# Editing a nanobody against a haloacid dehalogenase

The target is a haloacid dehalogenase from *Tessaracoccus aquimaris*, and the binder is a 125-residue nanobody, numbered sequentially rather than by an antibody scheme. All structures and binding effects described here are computed predictions, not laboratory measurements.

Target sequence: MFVYDLDGVITTRDTLTALIVERLRSRPGRALRAIPHAATRLFCRGAARHDRARAVVGHALAGLGLDEYERLAATVGARLGSDSRWIRRAVCERLRSRHAAGARIVIATASEELLVRALLEGAGVPFDLLSATTLGTGRSGLRVDDYRIGPRKATALLQAGVRIDEATFVTDSTTDLPTARLAASVELVGASRRTSAAFRRAGVAADEGQGTSRR

Starting nanobody: EVQLVESGGGLVQPGGSLRLSCAASGFTLSLYLMAWFRQAPGKEREGVSGIYSRSGTTYYADSVKGRFTISSDNAKNTVYLQMNSLRPEDTAVYYCARLNYYIRDLAYLNNAAYWGKGTLVTVSS

Computed backbone of the complex, before any changes:
Amino acid sequence: MFVYDLDGVITTRDTLTALIVERLRSRPGRALRAIPHAATRLFCRGAARHDRARAVVGHALAGLGLDEYERLAATVGARLGSDSRWIRRAVCERLRSRHAAGARIVIATASEELLVRALLEGAGVPFDLLSATTLGTGRSGLRVDDYRIGPRKATALLQAGVRIDEATFVTDSTTDLPTARLAASVELVGASRRTSAAFRRAGVAADEGQGTSRR
Amino acid sequence: EVQLVESGGGLVQPGGSLRLSCAASGFTLSLYLMAWFRQAPGKEREGVSGIYSRSGTTYYADSVKGRFTISSDNAKNTVYLQMNSLRPEDTAVYYCARLNYYIRDLAYLNNAAYWGKGTLVTVSS
């Protein structure tokens, strides 16, 4: 079994950020309200940093109905999934080969489920389970329901019955150390020297995987 | 605040039909994969059927294909399981569940996030 992160692994860049930028491009008032949360995130770490990221997403999604969000997510997802600058072809080809050989493929991401489904469809990426950030509805429209980042990514996989202790976890980021510590093995994809060193300092043995050169 | 309330269980003869209902509250049903599970005496709980009501995508265990139909009414925030051609081996407690994941393999139906209390279906002459 293989567990793949999305951003920086299957994709070259953060996909939820791309959706947020698209949403905010024509709405400068909402962009201005998001700035304090984005700025304070730079001075936070751990849970506080994740809480600020959640707030930025919340401000970006405010006032959207579900149908409008679905159209946005489908449009952005399809665009990114078909864009060779966004998709790591070597990673996707290896993933397809592993799945064709009978391995289960789990995708675990902090990006949002509807966006990620459209992206994976557009990129032709097979999978058996997707664990992604979920949305709910509130008084002002859509809200973040379950933000699956850092430790929460790991616990969401455990709650889904994913045997992480029998899996190879494919990642690029120290944000995923809680999941990586539970994995049978870890493959680093596109990781910087700083990231590789941080995994070694955390005592997580990791191999260089497919797509170690950024494209 | 998430609640799932099943109804429609009972005693039925072999070859008979029942319709199970699951009234959901505290969340928007169309955002989640909804599923029916069952647990027969002395057996592990197993996935029966699932629906992603926004796309209309449905899933069925092989043992119930062609006999059971899952559906939803998003306006009533309710999921249904129509069970036809019932057999004694369909005797179980049936559970409604909400999954917090997008799945393509029914093997992952075994770990729902929220469960109803269940409704008993007995198929016996």

The nanobody starts with all three CDR loops on the target. In CDR1, Thr28 and Tyr32 hydrogen-bond to a strand region around target Thr137 and Asp145. In CDR2, Tyr52 and Arg54 face helices bearing target Asp67, Glu70, Glu113 and Arg117. CDR3 runs along target residues 127–130, pairing backbone to backbone through Tyr102 and Arg104. This design is the first running best.

## Step 1: Y52T/R54E/Y101V

Predicted affinity is far lower. The variant cannot be placed reliably, so its contacts are unknown. Glu54 would bring negative charge where Arg54 paired with target Asp67 and Glu70, a plausible repulsion, though two tyrosines shrink at the same time.

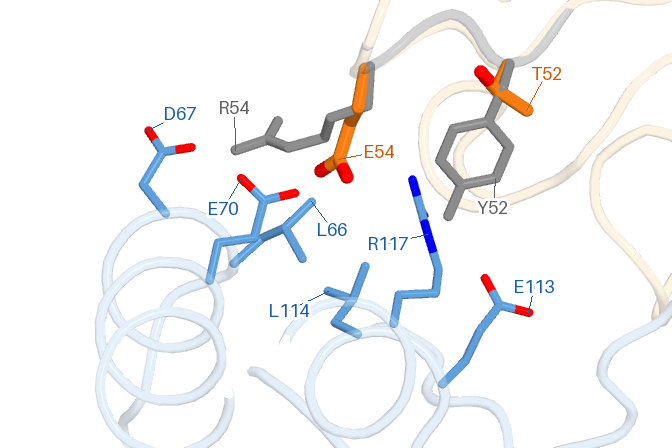
R54E and Y52T, overlaid on the earlier pose near target Asp67, Glu70 and Arg117, with old side chains gray, new ones orange and target residues blue. Only one of the repeated predictions is pictured each time, with dashes for its possible hydrogen bonds; the text follows the consensus of the predictions, so the two can differ.

## Step 2: Y32K/I103V

This pair outperforms the start in silico and becomes the running best. Tyr32 hydrogen-bonded to target Asp145 and the Leu135 backbone; Lys32 instead forms a salt bridge with Asp145. Val103 rests against target Leu129, as isoleucine did. The charge pair is the likelier benefit, but neither edit is tested alone.

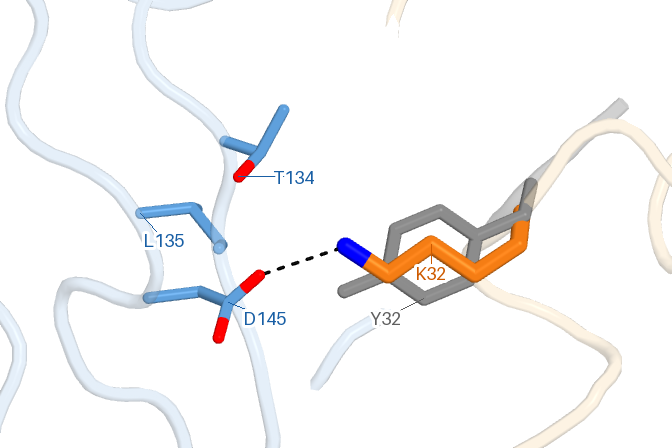
Y32K beside target Thr134, Leu135 and Asp145.

## Step 3: R54G/Y101L/R104S

The result is a large predicted loss. Leu101 touches more of the target strand and Ser104 hydrogen-bonds to its backbone, but Gly54 gives up the salt bridges to target Asp67 and Glu70. The added contacts apparently cannot compensate.

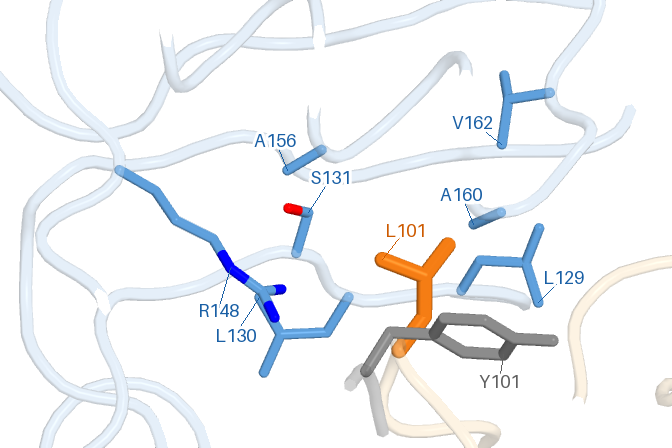
Y101L among target Leu129, Leu130, Ser131 and Ala160.

## Step 4: R54S/N100D/V103L/Y108L

The variant underperforms in silico. Ser54 is too short and neutral to replace arginine's salt bridges, while Leu108 loses tyrosine's hydrogen bond to target Asp128 and its contact with target Arg104. Asp100 and Leu103 preserve the old contacts, so suspicion falls on the other two edits.

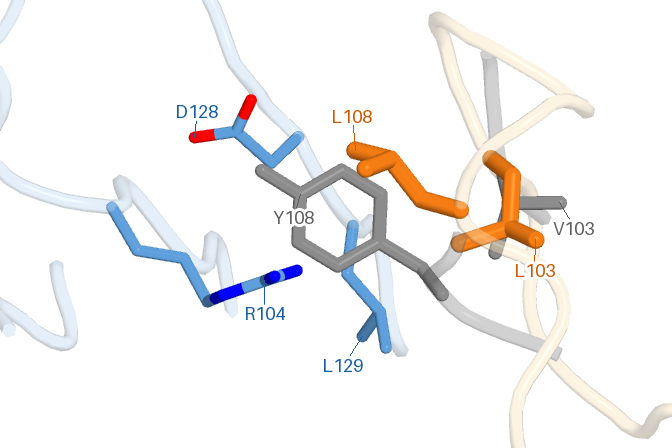
Y108L and V103L near target Arg104, Asp128 and Leu129.

## Step 5: R104T/A113G

Predicted affinity is lower. Binder Thr104 makes a backbone hydrogen bond with target Asp128 but loses arginine's contact with Phe127, and binder Tyr101 shifts off target Leu129. Binder residue 113 has no lasting contact as either alanine or glycine.

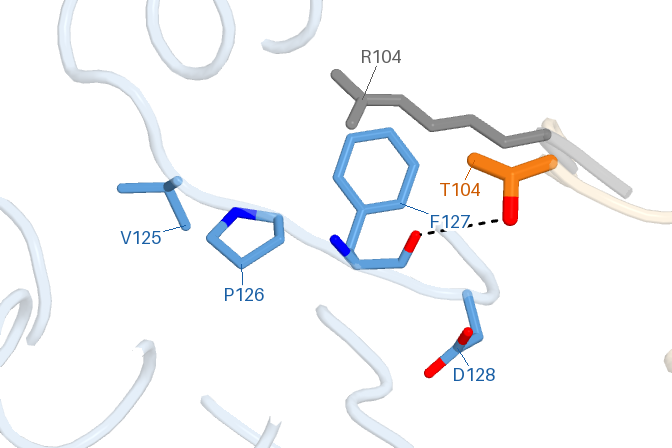
R104T beside target Phe127 and Asp128.

## Step 6: Y102I/R104M

A large predicted loss follows. Ile102 keeps the same target partners as tyrosine, and Met104 still lies against target Phe127. The contacts do not explain the drop, although isoleucine may fill the site less well than a flat ring.

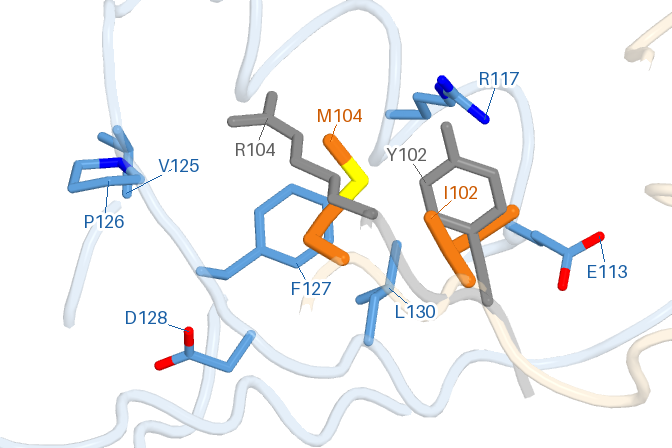
Y102I and R104M near target Glu113, Arg117, Phe127 and Leu130.

## Step 7: K32Y/V103P

These edits underperform badly in silico. Restoring Tyr32 trades the salt bridge to target Asp145 for a hydrogen bond. Pro103 only grazes target Leu129, and neighbouring Tyr102 loses its packing against Leu130, suggesting that proline's constrained backbone distorts CDR3.

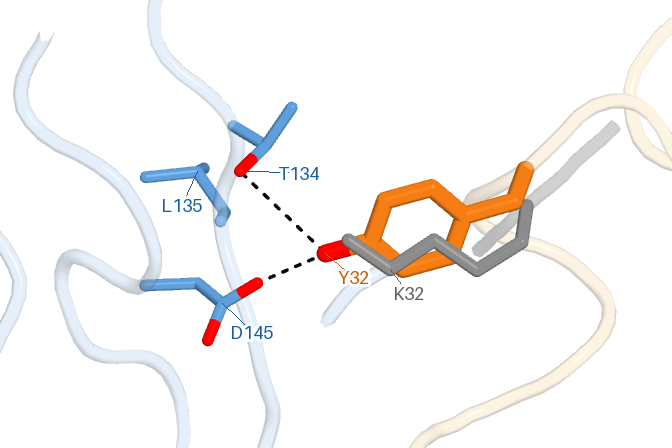
K32Y beside target Thr134, Leu135 and Asp145.

## Step 8: Y101M/V103N/R104I

Predicted affinity falls sharply. No dependable binding position emerges. Polar Asn103 would be a poor partner for target Leu129, but the contacts with target Ala160 and Phe127 are also at stake.

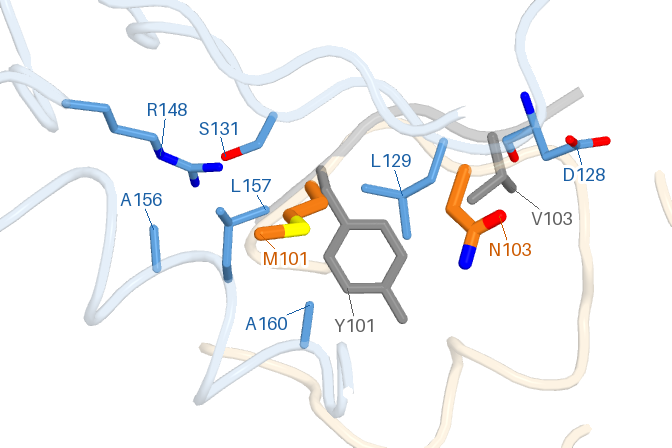
Y101M and V103N near target Leu129 and Ala160.

## Step 9: R54Y/Y102H/V103Y

The predicted loss is large, and the variant's placement is uncertain. It removes the positive charge facing target Glu70, shrinks the ring beside Phe127 and adds bulk at Leu129. Any of these could be responsible.

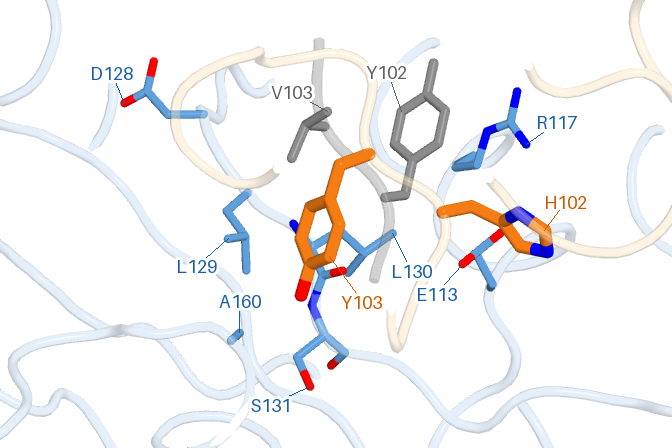
Y102H and V103Y, overlaid on the earlier pose near target Arg117, Leu129 and Leu130.

## Step 10: Y101L/V103M/R104S

This combination underperforms the running best in silico. Leu101 and Ser104 add strand contacts much as in step 3, and Met103 still meets target Leu129, so the contacts give no clear cause. The predicted loss is smaller than in step 3, suggesting that R54G costs more than V103M.

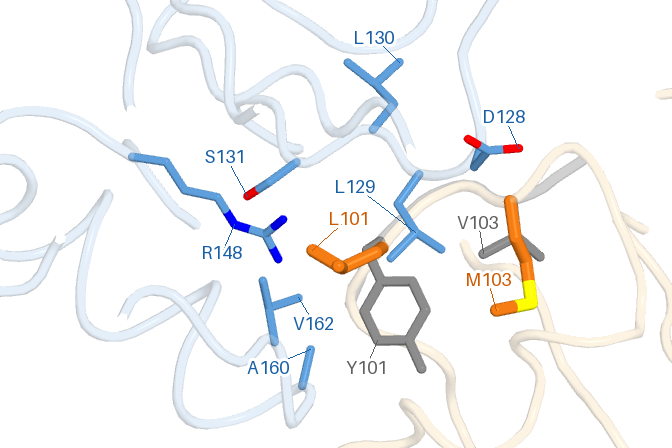
Y101L and V103M near target Leu129, Leu130 and Ala160.

## Step 11: L33I/S55D/N100D

Predicted affinity is higher, and all three edits are carried forward. Ser55 had no lasting contact, whereas Asp55 forms a salt bridge with target Arg117, which also gains a hydrogen bond from binder Tyr102. Asp100 keeps its backbone hydrogen bond to target Arg148, and its charge may suit that neighbour. Ile33 stays off the interface. The new bridge is the most visible explanation, though it is not isolated.

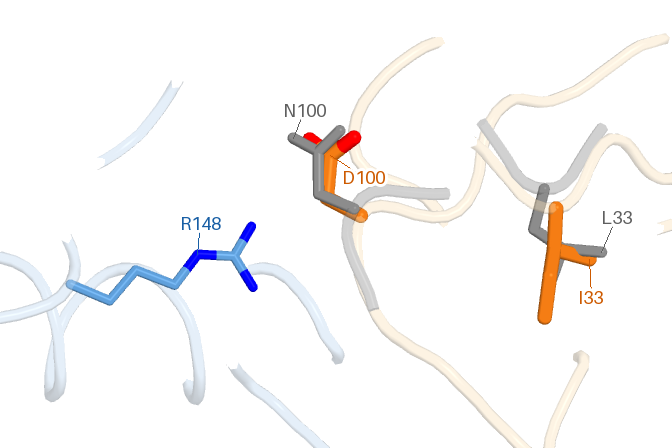
N100D and L33I, with target Arg148.

## Step 12: D100T/V103Y/Y108M/N110K

The variant falls far below the running best in silico. Its position on the target is unresolved. Tyr103 recurs from step 9 and may be too bulky beside target Leu129, while Met108 cannot reproduce tyrosine's hydrogen bond to target Asp128.

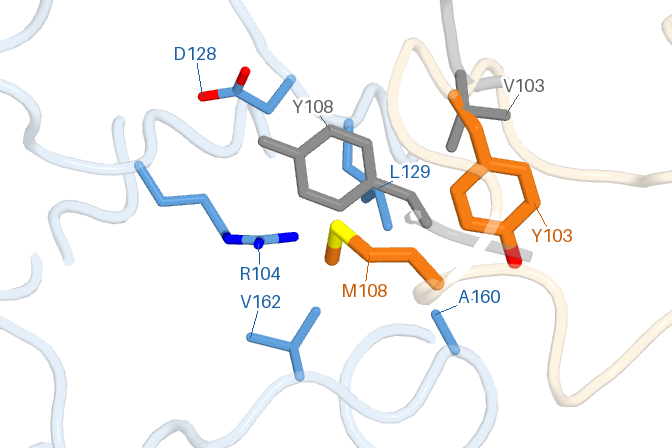
Y108M and V103Y near target Arg104, Asp128 and Leu129.

## Step 13: L29F/S30K/R104T/A113G

A predicted gain makes this the running best. Lys30 lies against target Leu66, which serine only brushed, and binder Thr28 engages target Thr137 more fully. Phe29 and Gly113 make no lasting contact. Thr104 now keeps the Phe127 contact and hydrogen-bonds to that residue's backbone. R104T/A113G gave a predicted loss in step 5, so the difference presumably comes from the CDR1 edits or the background inherited from step 11.

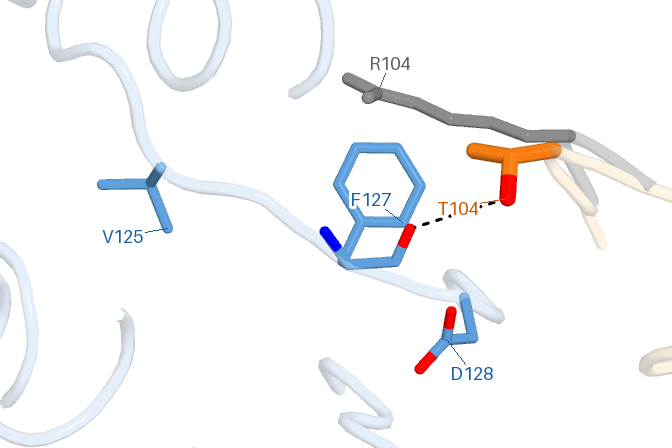
R104T beside target Val125, Phe127 and Asp128.

## Step 14: Y52K/T104K/Y108N/N110E

Predicted affinity is much lower. Glu110 gains a salt bridge with target Arg104, but Lys52 loses tyrosine's hold on target Glu113, Lys104 drops the hydrogen bonds to the target backbone, and Asn108 scarcely reaches Asp128. A new charge pair seems insufficient to offset these losses.

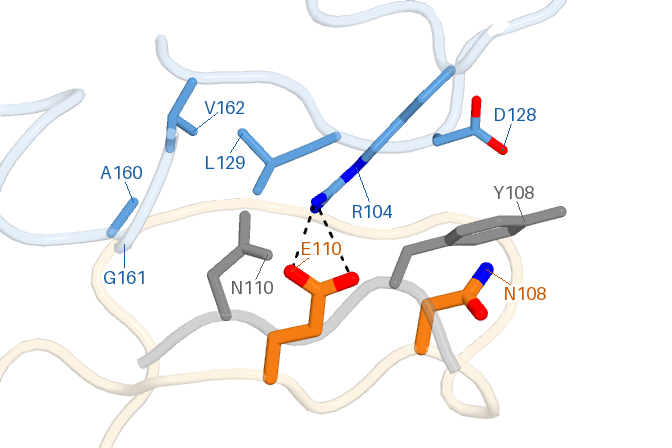
Y108N and N110E near target Arg104, Asp128 and Gly161.

## Step 15: D100G/Y102W/Y108H/N110Q

These edits bring a large predicted loss. Gly100 retains its backbone bond, but Trp102 lacks tyrosine's hydrogen bond to target Arg117 and leaves Glu113, as does binder Tyr52. His108 loses target Asp128, and Gln110 eases away from Gly161. The larger ring at 102 may disturb its neighbours, though the blame cannot be assigned.

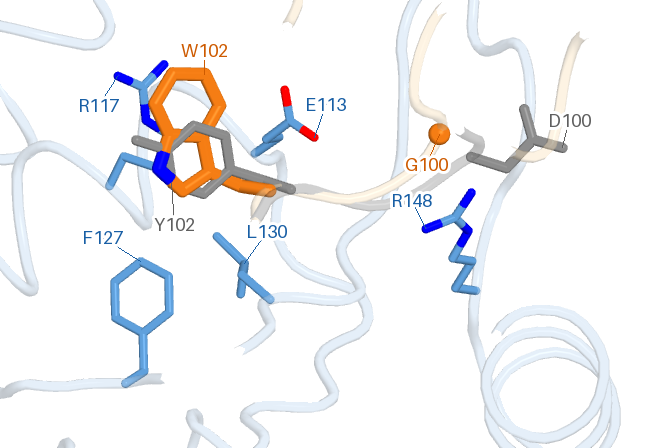
Y102W and D100G near target Glu113, Arg117, Phe127 and Arg148.

## The final design

The best design overall comes from step 13 and carries L29F/S30K/Y32K/L33I/S55D/N100D/I103V/R104T/A113G. It far outperforms the start in silico, and its interface is predicted with confidence.

Final nanobody: EVQLVESGGGLVQPGGSLRLSCAASGFTFKLKIMAWFRQAPGKEREGVSGIYSRDGTTYYADSVKGRFTISSDNAKNTVYLQMNSLRPEDTAVYYCARLDYYVTDLAYLNNAGYWGKGTLVTVSS

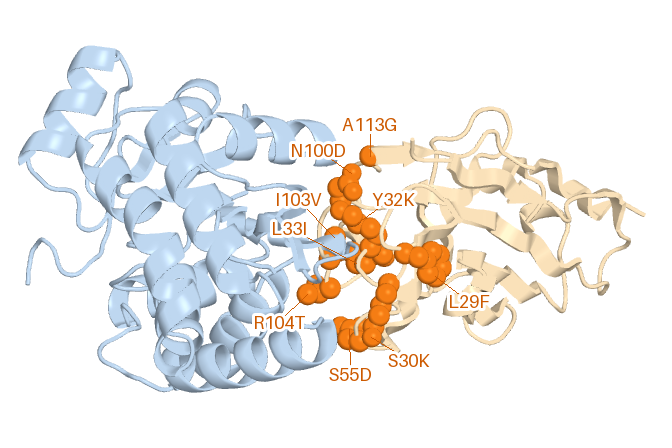
The final complex, with the target pale blue, the binder pale orange and side chains that differ from the start as orange spheres.

## What this target wants

The predictions favor matched charges in CDR1 and CDR2: binder Lys32 against target Asp145, Asp55 against Arg117, and Arg54 against an acidic patch, formed in the final model by Glu70, Glu112 and Glu113. Binder Lys30 and Leu31 cover target Leu66, while Thr28 and Tyr52 hydrogen-bond to Thr137 and Glu113 respectively.

In CDR3, they favor backbone pairing with target Leu130 and Asp128 through positions 102 and 104, tyrosines at 101, 102 and 108, and a compact hydrophobic valine at 103. Threonine suits 104 in the final context, but is not a predicted gain in every setting.

The changes to avoid are removing the charge at 54, replacing the interface tyrosines at 52, 101, 102 or 108, and putting proline, polar or bulky residues at 103. Because edits always came in groups, these are patterns across variants rather than individually established effects.